The starting design is an antibody Fv modelled against the UPF0125 protein V0R53_23020. All structures and binding effects described here are computed, and would need confirming by experiment.

Target: MQVEVAYATAEQQWLLTVDVAPGTTLREAVRLSGVAEQVPGLDINACPLGIFGKVVRDADQQVVVAGDRIELYRPLLIDPKEVRKQRADKVARVFKKAKR

Starting design: VH: QVQLQQSGAELARPGASVKLSCKASGYNFNLGVMQWLKQRPGQGLEWIGAINILFDQTKFTQKFKDKATLTADKSSTTAYMQLSSLASEDSAVYYCARAGLGTLNLDYWGQGTTLTVSS VL: QAVVTQESALTTSPGETVTLTCRSSTGAVTEDNYANWVQEKPDHLFTGLIGGTSIRNPGVPARFSGSLIGDKAALIITGAQTEDEAIYFCALWFNSLLVFGGGTKLTVL

Structure prediction before any mutation:
Amino acid sequence: MQVEVAYATAEQQWLLTVDVAPGTTLREAVRLSGVAEQVPGLDINACPLGIFGKVVRDADQQVVVAGDRIELYRPLLIDPKEVRKQRADKVARVFKKAKR
Amino acid sequence: QVQLQQSGAELARPGASVKLSCKASGYNFNLGVMQWLKQRPGQGLEWIGAINILFDQTKFTQKFKDKATLTADKSSTTAYMQLSSLASEDSAVYYCARAGLGTLNLDYWGQGTTLTVSS
Amino acid sequence: QAVVTQESALTTSPGETVTLTCRSSTGAVTEDNYANWVQEKPDHLFTGLIGGTSIRNPGVPARFSGSLIGDKAALIITGAQTEDEAIYFCALWFNSLLVFGGGTKLTVL
């Protein structure tokens, strides 16, 4: 299936198309796109990801849908309360796994 | 202080087109999502659609896909909505409302533009 | 198309806690609906209160809070004030489409 990966600054925009297997997560699709190789200093493993301006709560778990445009955000552009909420959810999942 | 200043009232004939504007100030316009809404007298709000300005991507409620066109001018920080093939049911107050990245909160609203379509 | 349903009207008194609710025809409201709450005062004065279910917009008084309660989104006004008399709209995201409820008229007596 085909999805898009987009990043932008005030000066420049990147839009890459990537073919991914069914079941690929948003974060995996970003890694497969090659965007990190085109944008020095972009932390594709940690940056917030979104769809049409909405930050995805868990980009490591959410599966892409065909035709999705995955947006990479700089952390300073996102409401700090939403970022803290997503980090808390992720820590709770890791903690539950570690207890098993 | 965030401000959204909408264009003045419009009077149009059936079959015409109109272009409504929403001038934004007080925030980084290029990083926002501008949303457009319709309110007819005695009715609730209808979401027409939105434009993600940074990525120049639009989404519409199905009803409005062939009715409305959304654009933005980054240099003048102005969003536009064109309504085509006007009919009497298009008479309404139209709002722009911004949304910040992340939650798409409809935090700041324009004052509304009244459109009257009469034969 | 999803339908978003709100109470048509509620009455409260100054100092009381009132809860407005927002239901989806497609099932339980979740965090993925990014619930928005918007206040309309006379002369079409709209103000966004809450988005992302619980994120208060800048400048919004602390007495306004948002959450999920059971299968609905909720706007909670803790210690209602006379100036809170208004129409309150809920809006829910369904993927990339936003759907408004019919609005709740809150009267503060």

Residues are numbered sequentially along each chain, not by an antibody scheme. The Fv sits over the target's F52–V55 loop. Heavy-chain A50, N52, Q57 and K59 surround target F52, while heavy-chain F55 lies against target A6–A8, E71 and Y73. In CDR-H3, G102 forms backbone hydrogen bonds with target G53 and V55. Light-chain Y34, W93 and N95 gather around target K54.

## Heavy-chain T103D

With T103D, association with the target is predicted to deteriorate. This CDR-H3 threonine rests against target E82, and the mutant has no reliable pose. Aspartate beside glutamate could be repulsive in this arrangement, but that is an inference. The starting design remains the parent sequence.

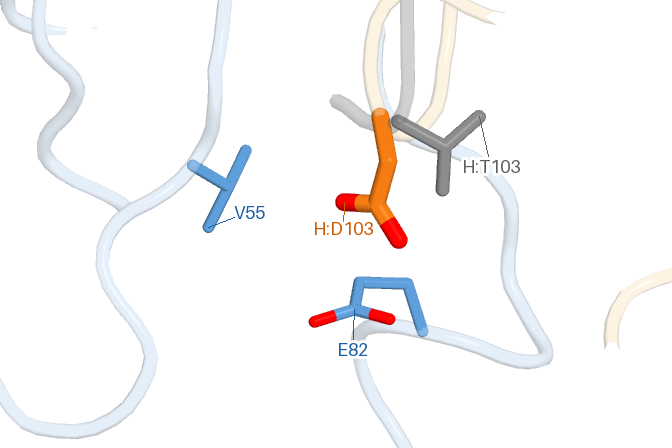
Heavy-chain T103D is overlaid on the earlier pose near target V55 and E82, with the old side chain gray, the new one orange and target residues blue. Throughout, dashed lines are the polar contacts of just the one model drawn; some don't hold up in repeat predictions, and the text doesn't count them.

## Heavy-chain Q57H, G100E and T103D

Following these three mutations, the modelled complex is much more stable. H57 in CDR-H2 keeps glutamine's contacts with target F52 and R69, and E100 only grazes target G53, as glycine did. The pose shifts, leaving D103 off target E82 and just brushing G53.

Histidine's flat ring may suit F52, and the shift may make the aspartate tolerable, but no single mutation can be credited. All three enter the parent sequence.

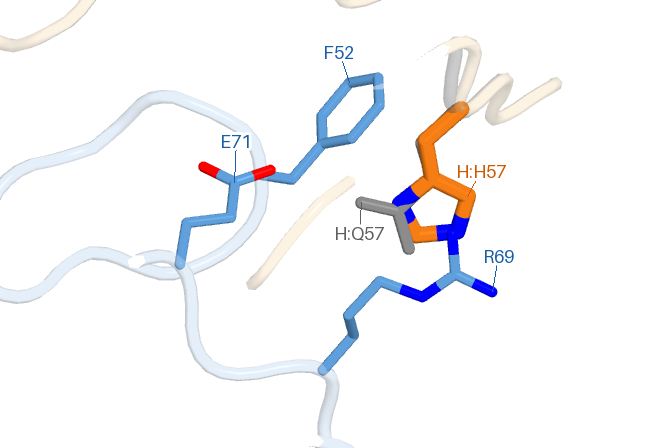
Heavy-chain Q57H is shown with target F52, R69 and E71, with the old binder overlaid on the new pose.

## Heavy-chain L54A, L101P and L104G

Taken together, these mutations appear to disfavor binding in the model. In CDR-H2, A54 gives up leucine's packing on target A8 and its backbone hydrogen bond to Q13. In CDR-H3, P101 still meets target Y73, while G104 largely withdraws from G53 and K54. The pose moves, and heavy-chain F55 loses Y73. The cost cannot be divided among the three, and none is kept.

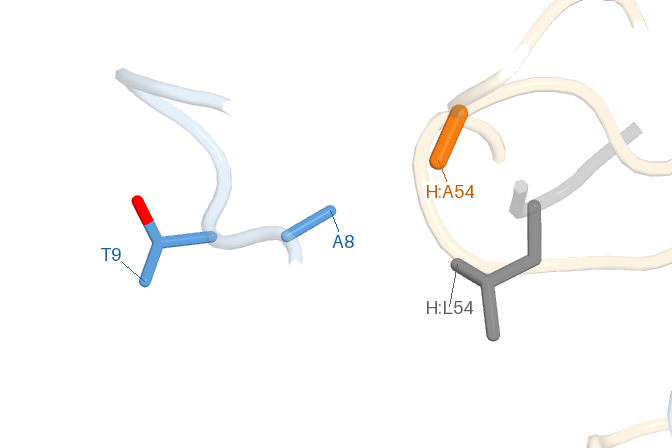
Heavy-chain L54A is shown beside target A8 and T9.

## Heavy-chain F55W

The F55W mutant is predicted to engage the target far less strongly than the parent sequence does. Tryptophan retains target A6–A8 and E71, adds Q13 and makes a backbone hydrogen bond to R69, but loses Y73 as the pose shifts. The larger ring probably cannot settle where phenylalanine fits, so F55 stays.

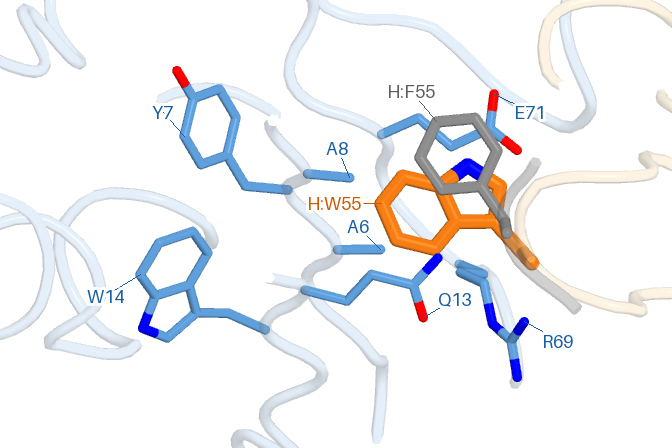
Heavy-chain F55W is shown among target A6–A8, Q13, W14, R69 and E71.

## Heavy-chain A50Y and I51V, light-chain Y34Q

With these mutations applied, predicted binding is greatly reduced. Heavy-chain Y50 adds a backbone-directed hydrogen bond to alanine's contact with target F52, but the pose shifts and heavy-chain N52 and K59 both lose that ring. Heavy-chain position 51 has no steady contact before or after. In CDR-L1, Q34 trades tyrosine's packing on target K54 and hydrogen bond to the V55 backbone for a hydrogen bond to K54.

Crowding around F52 and loss of the light-chain ring are both plausible causes. The parent sequence stands.

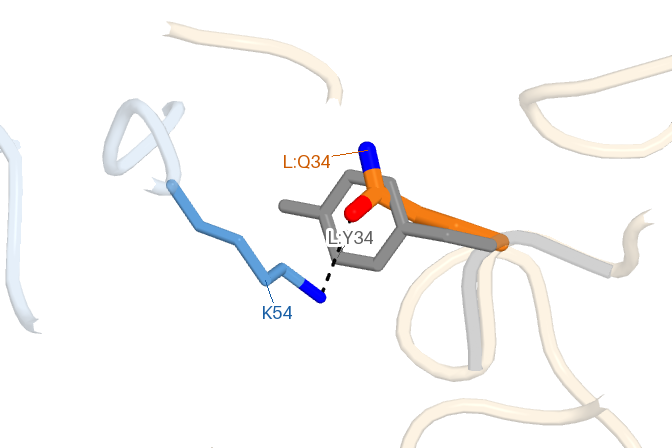
Light-chain Y34Q is shown with target K54, with the old binder overlaid on the new pose.

## Heavy-chain L101V

Against the target, L101V makes for a worse predicted binder. Valine keeps leucine's contact with target Y73 and adds G53, while a shift in pose brings heavy-chain V33 onto target F52. These gains do not explain the decline; perhaps the shorter side chain fits less well against Y73. Leucine is retained.

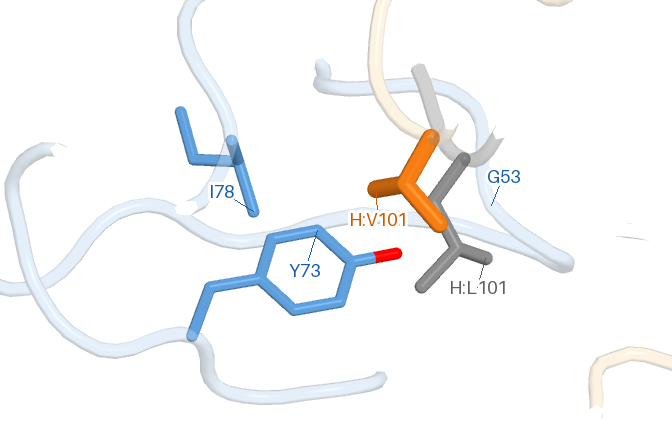
Heavy-chain L101V is shown with target G53, Y73 and I78.

## Heavy-chain L101D

With L101D, the computed association deteriorates sharply. Leucine lies against target Y73, whereas the aspartate mutant yields no dependable pose. Pressing a carboxylate against an aromatic ring would cost it water with little in return. Together with valine, this suggests a need for a hydrophobic side chain of leucine's reach, and L101 stays.

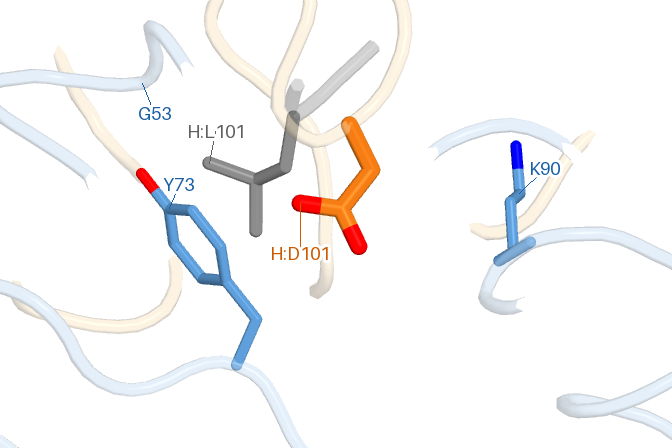
Heavy-chain L101D is overlaid on the earlier pose, with target G53, Y73 and K90.

## Heavy-chain L54I

Following L54I, the modelled complex is about equally stable. Isoleucine preserves the packing on target A8 and the backbone hydrogen bond to Q13, and also touches T9. This strand seems to accept either shape of aliphatic side chain. With no clear gain, the parent sequence keeps leucine.

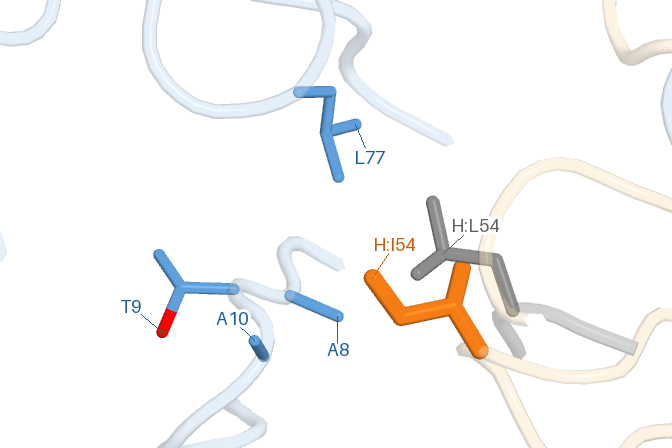
Heavy-chain L54I is shown with target A8, T9, A10 and L77.

## Heavy-chain L104V

Taken on its own, L104V is predicted to disfavor binding. Leucine touches target G53 and K54; valine holds only K54, and the pose shifts. The lost contact need not be the cause, since valine branches close to the backbone and may constrain CDR-H3. The mutation is dropped.

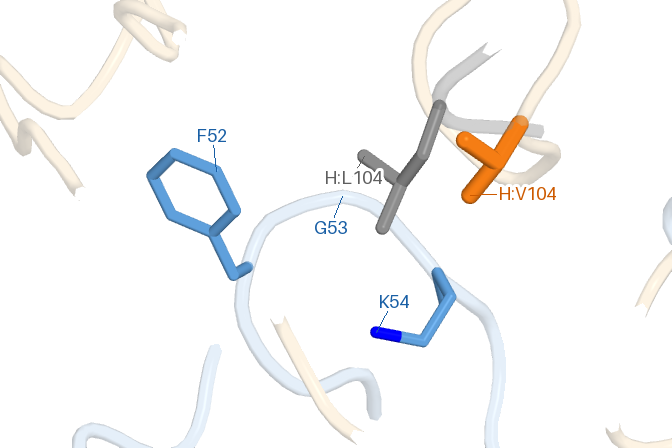
Heavy-chain L104V is shown beside target F52, G53 and K54.

## Light-chain S96E

The S96E mutant is expected to engage the target less strongly than the parent sequence does. Serine in CDR-L3 touches target F52, and glutamate extends to I51 as well, with a shift in pose. A long, charged side chain may sit poorly against these two hydrophobic residues. Serine remains.

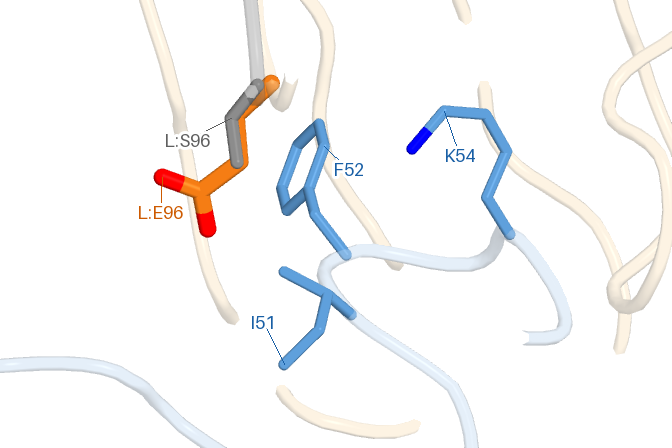
Light-chain S96E is shown with target I51, F52 and K54.

## Heavy-chain L31Y

With L31Y applied, predicted binding is enhanced. This CDR-H1 leucine touched target L77 in the starting design but has no steady contact in the parent sequence. Tyrosine reaches L77 and hydrogen-bonds to target R74. Its longer ring and polar tip plausibly suit this mixed surface, and Y31 joins the parent sequence.

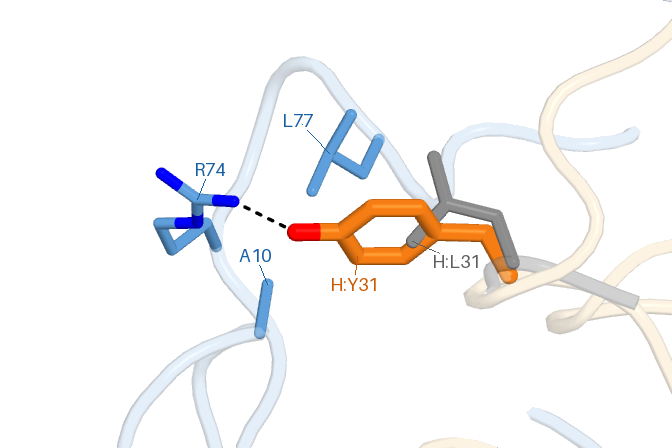
Heavy-chain L31Y is shown with target A10, R74 and L77, with the old binder overlaid on the new pose.

## Heavy-chain L104G

Against the target, L104G makes for a better predicted binder. Glycine gives up leucine's packing on target G53 and K54, but neighboring heavy-chain D103 gains a backbone-to-backbone hydrogen bond with G53. Glycine may let CDR-H3 bend in a way that leucine and valine resist.

This points to L54A or L101P as the liability in the earlier triple mutant, although that background lacked Y31. G104 is carried forward.

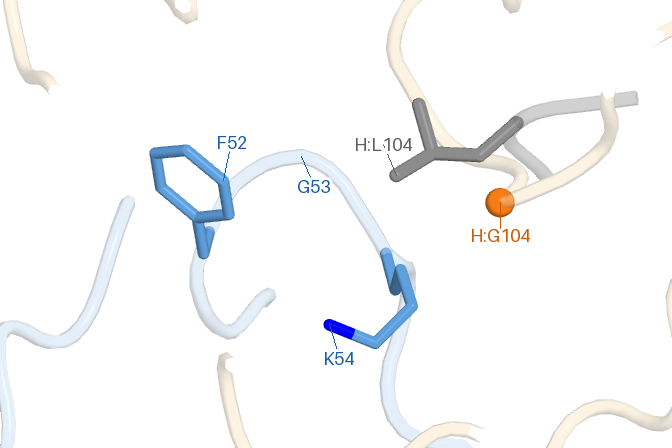
Heavy-chain L104G is shown beside target F52, G53 and K54.

## Heavy-chain G102T, light-chain Y34F and S96D

With these mutations, the modelled association seems to hold. Heavy-chain T102 keeps glycine's backbone hydrogen bonds and adds packing on target V55, Y73 and I78. Light-chain F34 stays on target K54 but, lacking the hydroxyl, loses the hydrogen bond to V55, along with the packing there. Light-chain D96 touches target F52 as serine did. Gains and losses may cancel, so none is shown to be neutral alone. The parent sequence is unchanged.

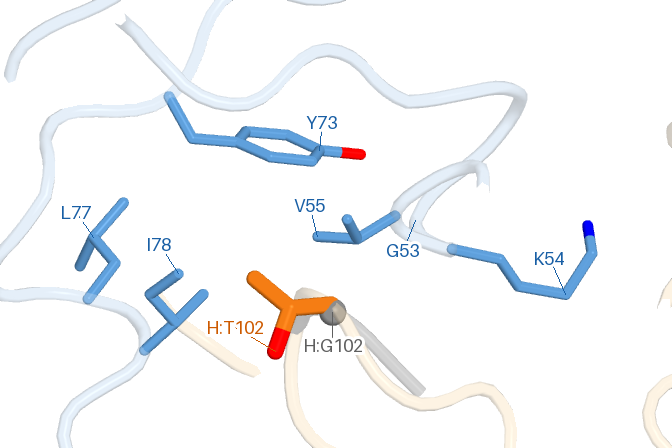
Heavy-chain G102T is shown with target G53–V55, Y73, L77 and I78, with the old binder overlaid on the new pose.

## Heavy-chain H57Y

Following H57Y, the computed complex is much less stable. Tyrosine keeps histidine's contacts with target F52 and R69 and adds packing and a hydrogen bond at E71. However, the pose shifts and light-chain E31 loses its salt bridge to target R57. The larger ring may push the Fv out of position, so H57 stays.

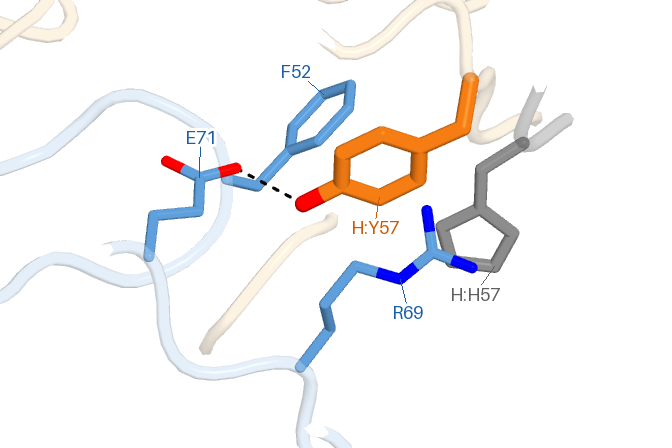
Heavy-chain H57Y is shown with target F52, R69 and E71.

## Light-chain D32T

Taken on its own, D32T appears roughly binding-neutral in the model. This CDR-L1 aspartate paired with target R57 in the starting design, but now only skims Q62, as does threonine. The pose shifts and light-chain E31 loses packing on target R57, at no evident cost. The mutation is not adopted.

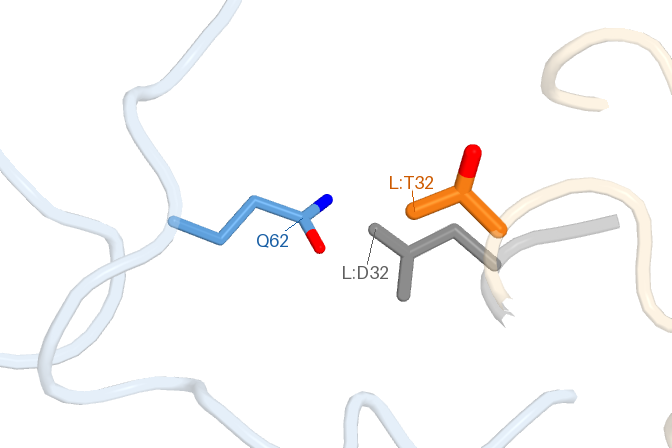
Light-chain D32T is shown near target Q62.

## The final design

The best design carries heavy-chain L31Y, Q57H, G100E, T103D and L104G, with the light chain unchanged. It is predicted to bind far better than the starting design, through a confidently modelled interface.

Final design: VH: QVQLQQSGAELARPGASVKLSCKASGYNFNYGVMQWLKQRPGQGLEWIGAINILFDHTKFTQKFKDKATLTADKSSTTAYMQLSSLASEDSAVYYCARAELGDGNLDYWGQGTTLTVSS VL: QAVVTQESALTTSPGETVTLTCRSSTGAVTEDNYANWVQEKPDHLFTGLIGGTSIRNPGVPARFSGSLIGDKAALIITGAQTEDEAIYFCALWFNSLLVFGGGTKLTVL

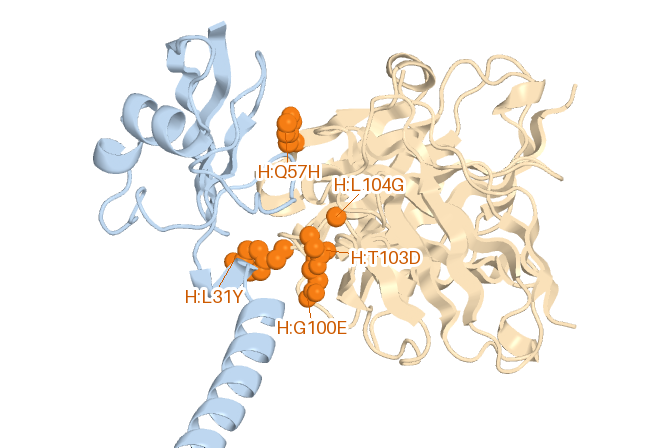
The final complex is shown with the target pale blue, the binder pale orange and side chains that differ from the start as orange spheres.

## What this target wants

The predictions favor a close fit around the target's F52–V55 loop. Heavy-chain G102 and D103 bind its backbone, apparently helped by glycine at 104. Target F52 is enclosed by heavy-chain A50, N52, H57 and K59 and light-chain W93 and S96. Light-chain Y34, W93 and N95 hold target K54, and light-chain E31 supplies an acidic partner for target R57.

Beside the loop, the predictions favor phenylalanine at heavy-chain 55, leucine or isoleucine at 54, and leucine at 101 against target Y73 and I78. Tyrosine suits heavy-chain 31, where contact with target L77 persists in the final model although the R74 hydrogen bond does not.

They argue against larger rings at heavy-chain 55 and 57, aspartate at 101, valine at 101 or 104, and glutamate at light-chain 96. Extra contacts that come with a displaced pose are often a poor trade on this surface.